# Side-chain preferences at a nanobody interface with RecX

The target is the regulatory protein RecX from Nevskiaceae: MTPEAARLKAMRLLGRREHSAWQLSRKLKAKGVESEVAEEVIGSLADSGWQSDPRYAEALIRSRIAQGHGPLRIRAELSVAGLDESLIREALDAADCDWTALAVETQARKFGGPPTNLAEKQKQYRGLAQRGFTGEQIRAALKGDFDQDD

The starting binder is a nanobody (VHH) of 123 residues: EVQLVESGGGVVQPGGSLRLSCAASGFSVSDSVTYWYRQAAGIERELIASIYNGGDTYYVDSVKGRFTISRDNSENTMYLQMNSLRAEDTGLYYCASLIGTDDDGDFEFEDYWGQGTLVTVSS

Structure prediction before any mutation:
């Protein structure tokens, strides 16, 4: 694939949705683009504002918040998508999300309300933990008639 | 095929140390986020430590300052160094990794788990 064809391919991908630079690089290389060419094309698209890791992070965070995912899961997904840790931290801070409130909302939506016994509390704890909420956020979300630390 | 194999569990006295290992195959640990979970009797499995692609870490309060998660990219292996062990640290310890997969459609995130290694802290 020529550099011009690679640039056009990348622009079409970005026109459909945001991509991290790392994801875009992988897609171009899978189509036979040489690594140096892919880096130059993506660097050019980033410099011009067509590609943006910050915009990719913002979009993913917004989507995952809407799905009721916690900050640990979101951080992990952004990390696997190739974003550096300072950018991830900045993007999560910029989202200005009350993660404890999101955990409460998610608990109500996914589990139908506060736990009524210890077994249900443990099940809900595991479910929220798997969604990437911190232990502190989960404990705050699960406060109720069984408000004992287990 | 993706595999995670834990080792290094055993019996130790309170105040002692253990180092758990998690050998990975089928993916590069440098391209993943790795977790350690533990499961005590009668309790759901809980996240205790994470290491991200860039090397940053997260610890729950109960292990912070005592446990250290790390990885060796050349050996494709993750570690949990456990110091100042307490009776409440007794349990099954699981290694897990989050891996990105690139389908023609969307970029997907998949979790993989080891089978667990037993740590017993008793006097």
């Amino acid at each position: 694939m020529t550099p011009e064809a690679a640039r056009l391919k990348a622009m079409r991908l970005l026109g459909r949705r945001e991509h991290s630079a790392w994801q875009l690089s992988r897609k171009l290389k899978a189509k036979g683009v040489e690594s140096e060419v892919a880096e130059e094309v993506i660097g050019s698209l980033a410099d011009s504002g067509w590609q943006s890791d910050p915009r990719y992070a913002e979009a993913l965070i917004r989507s995952r918040i809407a799905q009721g995912h916690g900050p640990l899961r979101i951080r992990a997904e952004l990390s696997v998508a190739g974003l550096d840790e300072s950018l991830i931290r900045e993007a999560l801070d910029a989202a200005d999300c009350d993660w404890t409130a999101l955990a409460v909302e998610t608990q109500a939506r996914k589990f139908g309300g506060p736990p009524t016994n210890l077994a249900e509390k443990q099940k809900q704890y595991r479910g929220l933990a798997q969604r990437g909420f911190t232990g502190e956020q989960i404990r705050a979300a699960l406060k109720g008639d069984f408000d004992q630390d287990d | 095929e993706v595999q995670l194999v834990e080792s290094g569990g055993g019996v130790v006295q309170p105040g002692g140390s253990l180092r758990l290992s998690c050998a990975a195959s089928g993916f590069s640990v440098s391209d993943s986020v790795t977790y350690w979970y533990r499961q005590a009797a009668g309790i759901e499995r809980e996240l205790i430590a994470s290491i991200y692609n860039g090397g940053d870490t997260y610890y729950v309060d109960s292990v912070k300052g005592r446990f250290t998660i790390s990885r060796d990219n050349s050996e494709n292996t993750m570690y949990l160094q456990m110091n100042s062990l307490r009776a409440e640290d007794t349990g099954l310890y699981y290694c897990a990794s989050l891996i990105g997969t690139d389908d023609d459609g969307d970029f997907e995130f998949e979790d993989y788990w080891g089978q667990g290694t037993l740590v017993t802290v008793s006097s």

The site is largely helical. At its centre, RecX Ala76 and Val80 meet binder Val33 from the first binding loop, CDR1, and Leu98 from CDR3. Binder Phe107 and Phe109 also rest on Val80, while CDR2 lies along target Leu72, Arg75 and Ser79. Charged RecX residues, including Arg17, Arg73 and Glu85, border this patch.

Numbering runs sequentially along each chain and follows no antibody convention. All structures and binding effects described here are computed predictions, and none has been measured. Each mutant is made from, and compared with, the best design so far, called the incumbent.

## The aromatic contacts of CDR2 and CDR3

The first mutant changes binder tyrosine 58 to serine, phenylalanine 107 to leucine and phenylalanine 109 to histidine, and is expected to hurt binding greatly. The original rings cover target Leu72, Trp22, Gln23, Glu77 and Val80. Smaller or more polar side chains may cover this surface poorly, but the mutant yields no reliable bound structure to inspect.

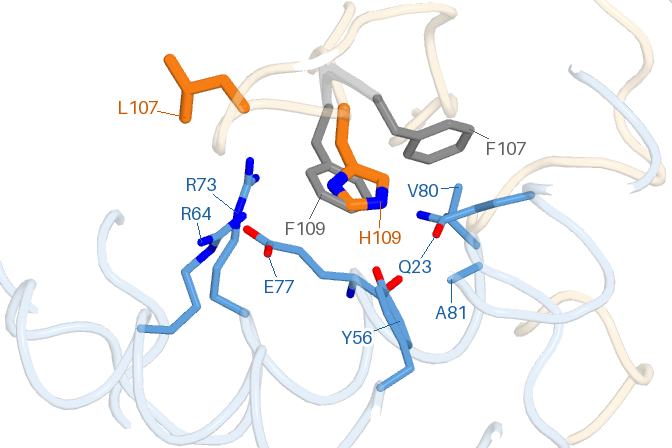
Phenylalanine 109 to histidine and phenylalanine 107 to leucine, with old side chains gray, new ones orange and target residues, including Gln23, Glu77 and Val80, blue. Dashes in these pictures mark polar contacts in a single prediction; the discussion ignores those that don't recur across predictions.

Changing tyrosine 52 to alanine, leucine 98 to valine and phenylalanine 107 to tryptophan is also expected to hurt severely. In the incumbent, Tyr52 lies across target Arg75, Ala76 and Ser79, and Leu98 across Ala76, Glu77 and Val80. Shortening both could hollow out the interface, although the mutant's placement is too uncertain to confirm this.

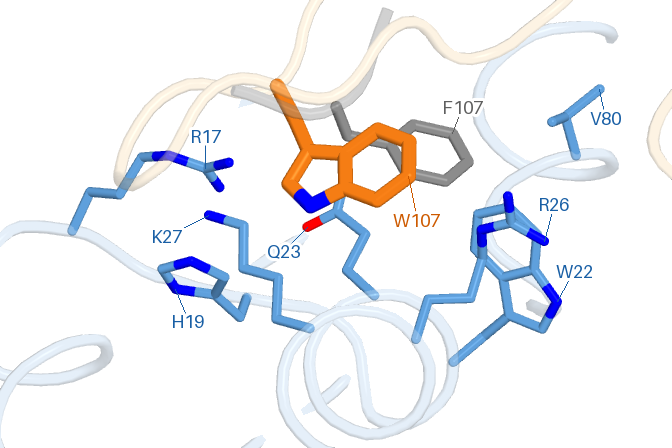
Phenylalanine 107 to tryptophan, shown with target Trp22, Gln23 and Val80.

Together, valine 33 to tyrosine, tyrosine 52 to threonine and tyrosine 58 to histidine are expected to hurt. Binder His58 still meets target Leu72, but Tyr33 loses target Val80, and Thr52 only grazes Ser79 and Glu85. The backbone hydrogen bond from binder Asn53 to Ser79 also goes. New contacts elsewhere, including a salt bridge from binder Asp104 to target Arg16, apparently fail to compensate.

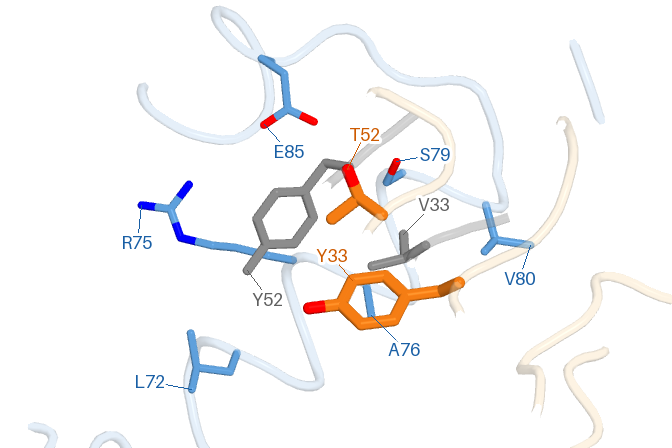
Valine 33 to tyrosine and tyrosine 52 to threonine, with target Ala76, Ser79 and Val80.

A mutant combining leucine 98 to valine, glycine 100 to glutamine and phenylalanine 109 to tryptophan is expected to hurt badly. All three original residues lie near target Val80, so redistributing their bulk may spoil a close fit. No dependable complex emerges to test that idea, and the starting design remains the incumbent.

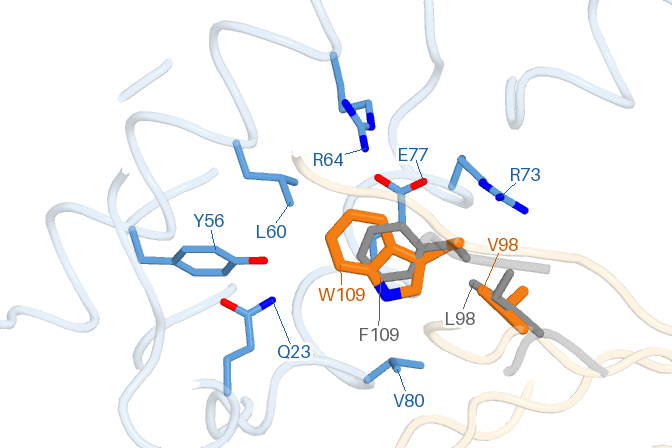
Phenylalanine 109 to tryptophan and leucine 98 to valine, with target Arg73, Glu77 and Val80.

## CDR2 and neighbouring loops around target Arg75 and Ser79

Mutating asparagine 53 to valine, tyrosine 58 to glutamate and aspartate 111 to threonine is expected to help, and this mutant becomes the incumbent. Binder Val53 gives up a side-chain hydrogen bond to target Ser79, keeps the backbone one and adds nonpolar contact with Val80. Binder Glu58 exchanges contact with target Leu72 for a salt bridge to Arg75. These gains plausibly outweigh the salt bridges lost from binder position 111 to target Arg73 and from binder Asp106 to target Arg17.

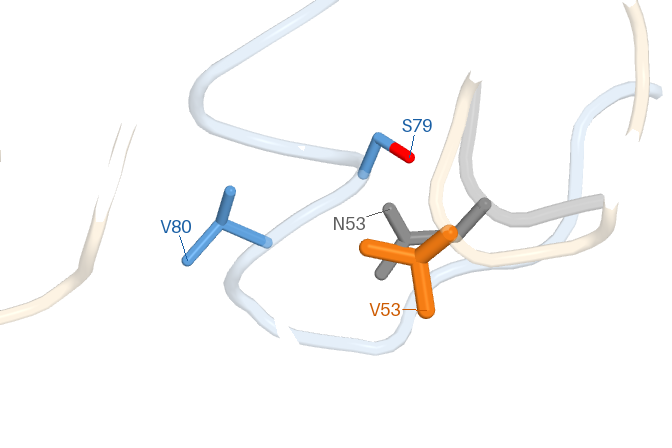
Asparagine 53 to valine, beside target Ser79 and Val80.

On this background, aspartate 31 to valine, valine 53 to leucine and phenylalanine 107 to tryptophan are expected to hurt considerably. Binder Val31 and Leu53 keep their predecessors' contacts, while Trp107 reaches target Trp22 and Arg26 as well as Gln23. The contacts do not explain the loss.

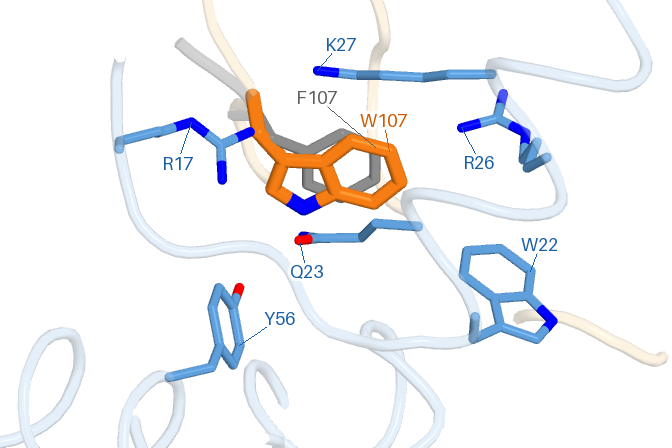
Phenylalanine 107 to tryptophan, with target Trp22, Gln23 and Arg26.

The combination of aspartate 31 to leucine, tyrosine 52 to aspartate and glutamate 58 to tyrosine is expected to hurt. Binder Leu31 stays marginal, Asp52 retains target Ser79 but loses Arg75 and Ala76, and Tyr58 returns to target Leu72 at the cost of the salt bridge. Releasing Arg75 at both CDR2 positions is a likely cause.

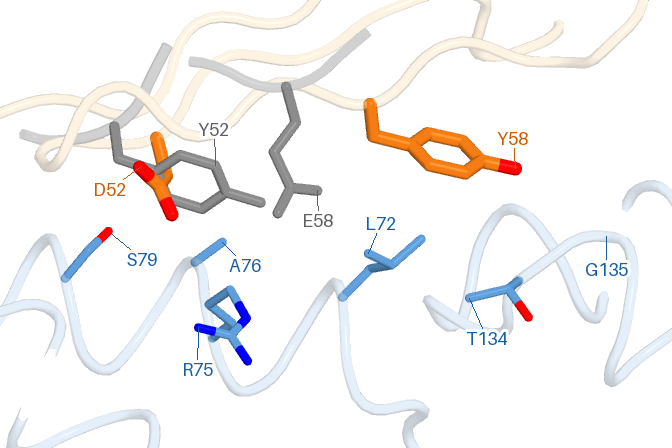
Tyrosine 52 to aspartate and glutamate 58 to tyrosine, with target Leu72, Arg75, Ala76 and Ser79.

When tyrosine 52 to aspartate accompanies aspartate 103 to glutamate and aspartate 106 to tyrosine, the set is expected to hurt greatly. Binder Asp52 scarcely reaches target Ser79, and Glu103 finds no lasting partner. Binder Tyr106 and the Gly105 backbone both engage target Arg17, but these peripheral gains seem a poor substitute for the ring at position 52.

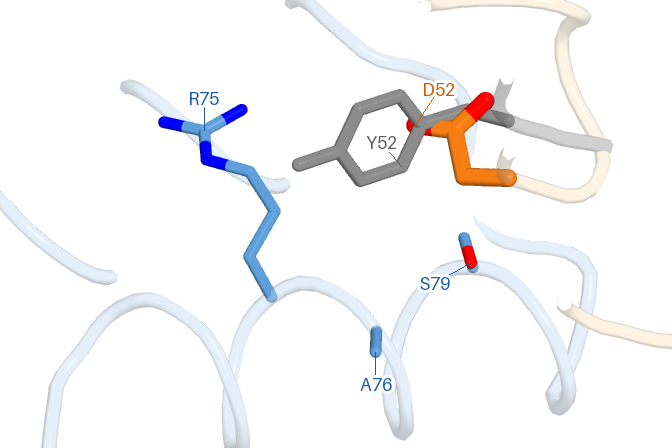
Tyrosine 52 to aspartate, with target Arg75, Ala76 and Ser79.

## CDR1 and the flanks of CDR3

Changing aspartate 31 to arginine, threonine 34 to serine and threonine 111 to aspartate is expected to help, and all three mutations pass into the incumbent. Binder Arg31 settles against target Trp22, an aromatic partner well suited to its flat, positive group. The restored Asp111 recovers its salt bridge to target Arg73, and binder Phe107 regains target Val80. Binder Ser34 makes no persistent contact, and the individual contributions cannot be separated.

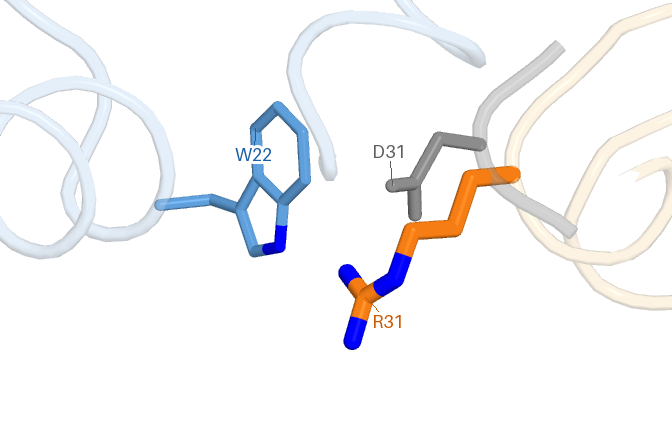
Aspartate 31 to arginine, beside target Trp22.

Introducing three tyrosines, through valine 33 to tyrosine, aspartate 106 to tyrosine and phenylalanine 109 to tyrosine, is expected to hurt severely. Binder Tyr109 gains hydrogen bonds to target Tyr56 and the Glu77 backbone. However, Tyr33 loses target Val80, and Tyr106 forfeits a salt bridge to target Arg17 that is present again in the incumbent. The nanobody shifts and loses its backbone bond to target Ser79, suggesting that the added bulk fits poorly.

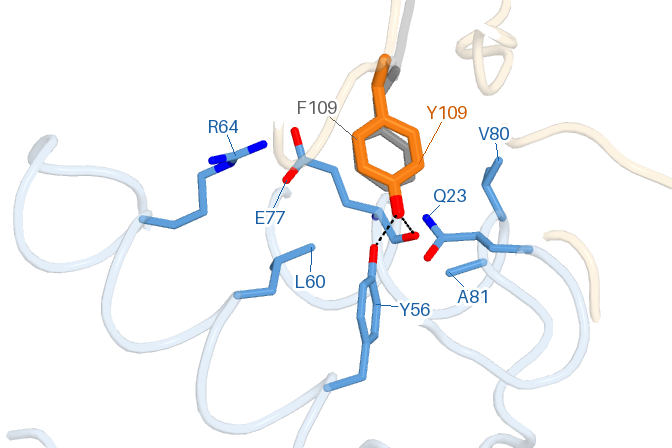
Phenylalanine 109 to tyrosine, with target Tyr56, Leu60, Glu77 and Val80.

Arginine 31 to valine with aspartate 102 to glutamate is expected to leave binding about the same, so the incumbent stays. Binder Val31 still rests on target Trp22 and Glu102 only brushes target Lys27, while binder Val53 slips off Val80. Position 31 therefore seems not to require a positive charge.

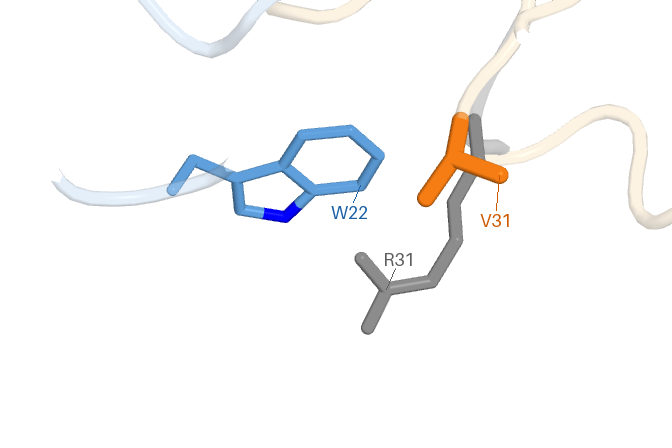
Arginine 31 to valine, beside target Trp22.

## The central helix and its margins

Reverting valine 53 to asparagine and glutamate 58 to tyrosine is expected to hurt greatly. Binder Asn53 recovers its side-chain hydrogen bond to target Ser79 but leaves Val80, and Tyr58 abandons target Arg75 for Leu72. Binder Asp56 takes up the salt bridge to Arg75, apparently without making good the loss. This supports Val53 and Glu58 as a pair, without showing which matters more.

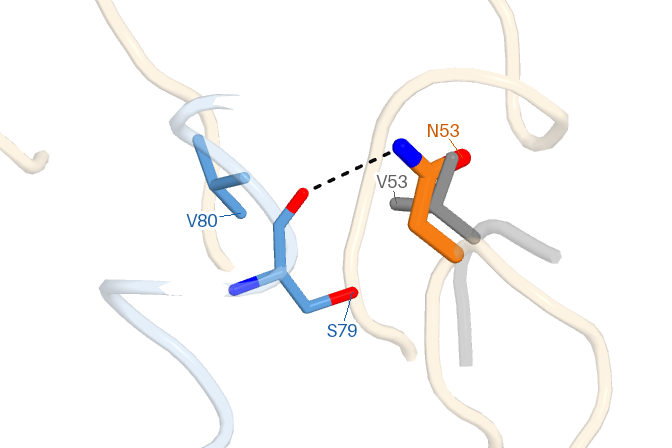
Valine 53 to asparagine, with target Ser79 and Val80.

Within CDR3, glycine 100 to tyrosine, aspartate 106 to glutamate and phenylalanine 109 to arginine are expected to hurt badly. Binder Arg109 pairs with target Glu77 but brings positive charge close to Arg64 and Arg73, and Glu106 loses the bridge to target Arg17. The nanobody moves, with Tyr100 occupying target Trp22 and Gln23 as Phe107 loses both, along with Val80. Repulsion and competition for space may each contribute.

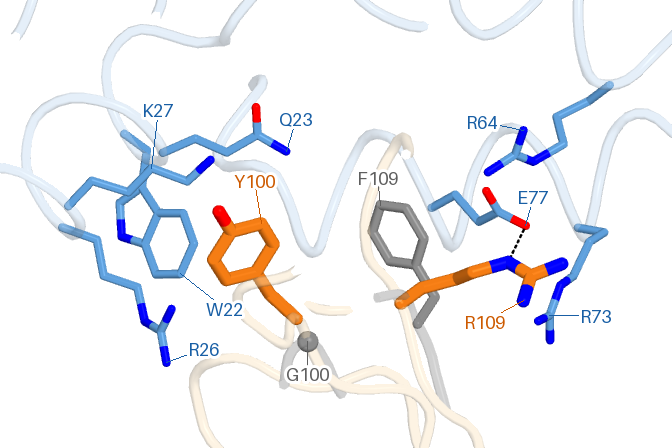
Phenylalanine 109 to arginine and glycine 100 to tyrosine, with target Trp22, Gln23, Arg64, Arg73 and Glu77.

A mutant carrying valine 53 to isoleucine, glutamate 58 to tyrosine and isoleucine 99 to valine is expected to hurt. Binder Ile53 preserves the backbone bond to target Ser79 and contact with Val80, while Val99 remains peripheral. The lost salt bridge from binder position 58 to target Arg75 is the most evident explanation, despite a new backbone bond from binder Gly105 to target Lys27.

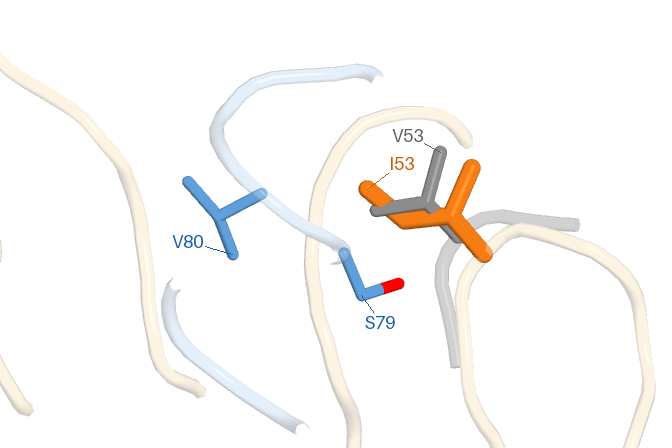
Valine 53 to isoleucine, with target Ser79 and Val80.

Mutating valine 33 to tryptophan, tyrosine 52 to glutamate and aspartate 102 to isoleucine is expected to hurt severely. Binder Glu52 bridges to target Arg75 but approaches the like-charged Glu85, while Ile102 leans on target Arg26 and Lys27. The nanobody shifts, positions 33 and 53 both lose target Val80, and the backbone bond to Ser79 breaks. As with tyrosine, a large ring at binder position 33 may obstruct close approach.

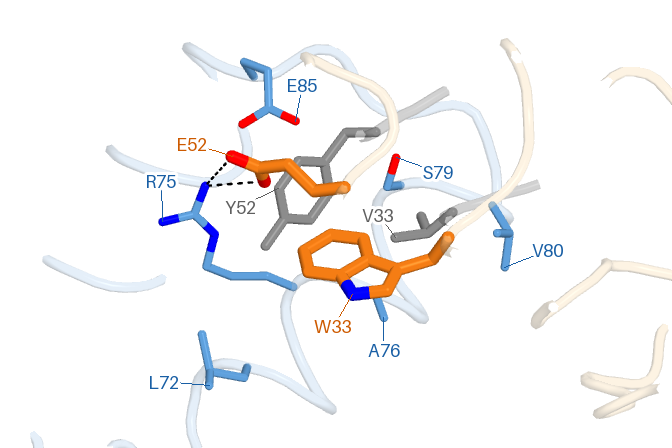
Valine 33 to tryptophan and tyrosine 52 to glutamate, with target Arg75, Ala76, Ser79 and Glu85.

Glycine 54 to lysine with glutamate 108 to isoleucine is expected to help, giving a new incumbent. Where glycine had no stable contact, binder Lys54 forms a hydrogen bond to the backbone of target Gly82, in the loop beyond the helix. Binder Gly105 also gains a backbone bond to target Lys27. Neither residue at binder position 108 consistently touches RecX, so any contribution there is probably indirect.

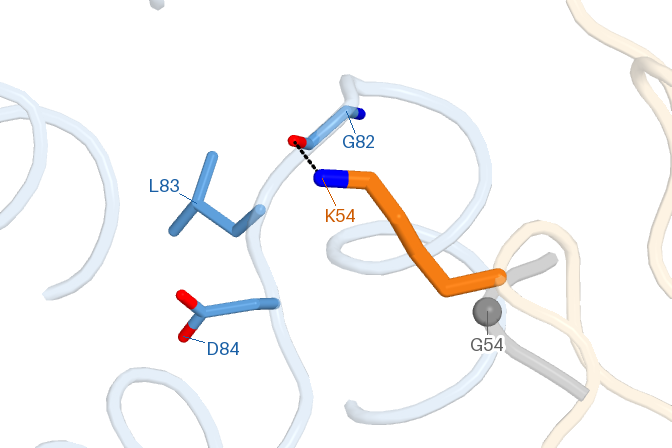
Glycine 54 to lysine, with target Gly82, Leu83 and Asp84.

Enlarging leucine 98 to phenylalanine and phenylalanine 107 to tryptophan is expected to hurt. Binder Phe98 adds contact with target Arg73, but Trp107 loses target Val80 and Tyr52 loses target Ala76. Backbone bonds from binder Gly105 and Phe109 to target Lys27 and Arg73 also disappear, suggesting that the larger rings disturb their neighbours.

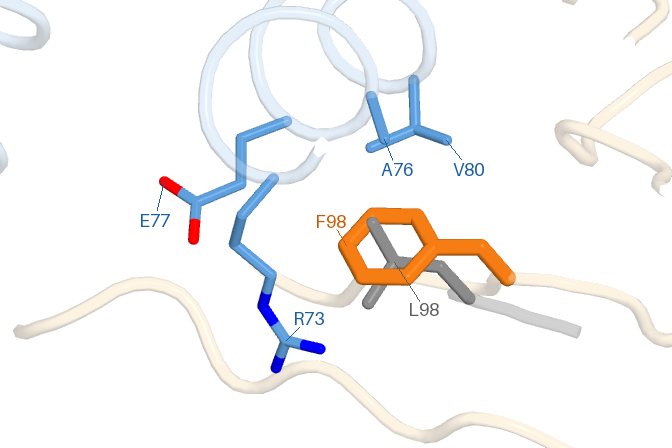
Leucine 98 to phenylalanine, with target Arg73, Ala76, Glu77 and Val80.

## The interface as a whole

The best design overall carries aspartate 31 to arginine, threonine 34 to serine, asparagine 53 to valine, glycine 54 to lysine, tyrosine 58 to glutamate and glutamate 108 to isoleucine. Together, these mutations are expected to help binding greatly relative to the start, and the modelled interface is a confident one.

Its sequence is: EVQLVESGGGVVQPGGSLRLSCAASGFSVSRSVSYWYRQAAGIERELIASIYVKGDTEYVDSVKGRFTISRDNSENTMYLQMNSLRAEDTGLYYCASLIGTDDDGDFIFEDYWGQGTLVTVSS

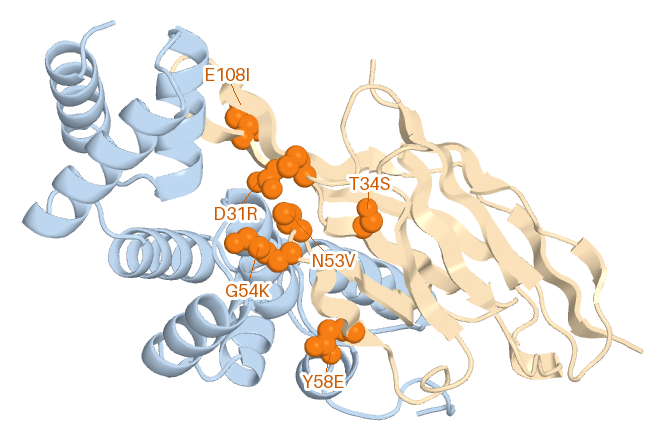
The whole final complex, with the target pale blue, the binder pale orange and side chains that differ from the start as orange spheres.

The predictions favor a closely fitted nonpolar centre around RecX Ala76 and Val80. The binder supplies it with compact valines at 33 and 53, leucine at 98, phenylalanines at 107 and 109, and a tyrosine at 52 lying along the helix. The backbone of binder position 53 holds a hydrogen bond to target Ser79.

Around that centre, they favor acidic binder residues at 58 and 111, facing target Arg75 and Arg73, and a lysine at 54 reaching target Gly82. Either arginine or valine appears to serve at binder position 31, against target Trp22. Because every mutant combines several mutations, these assignments remain inferences.

The predictions disfavor mutants with large rings at binder position 33, small or acidic residues at 52, tryptophan at 107 or a positive charge at 109. Above all, they favor adding contacts at the rim while leaving the central packing and the orientation of the nanobody intact.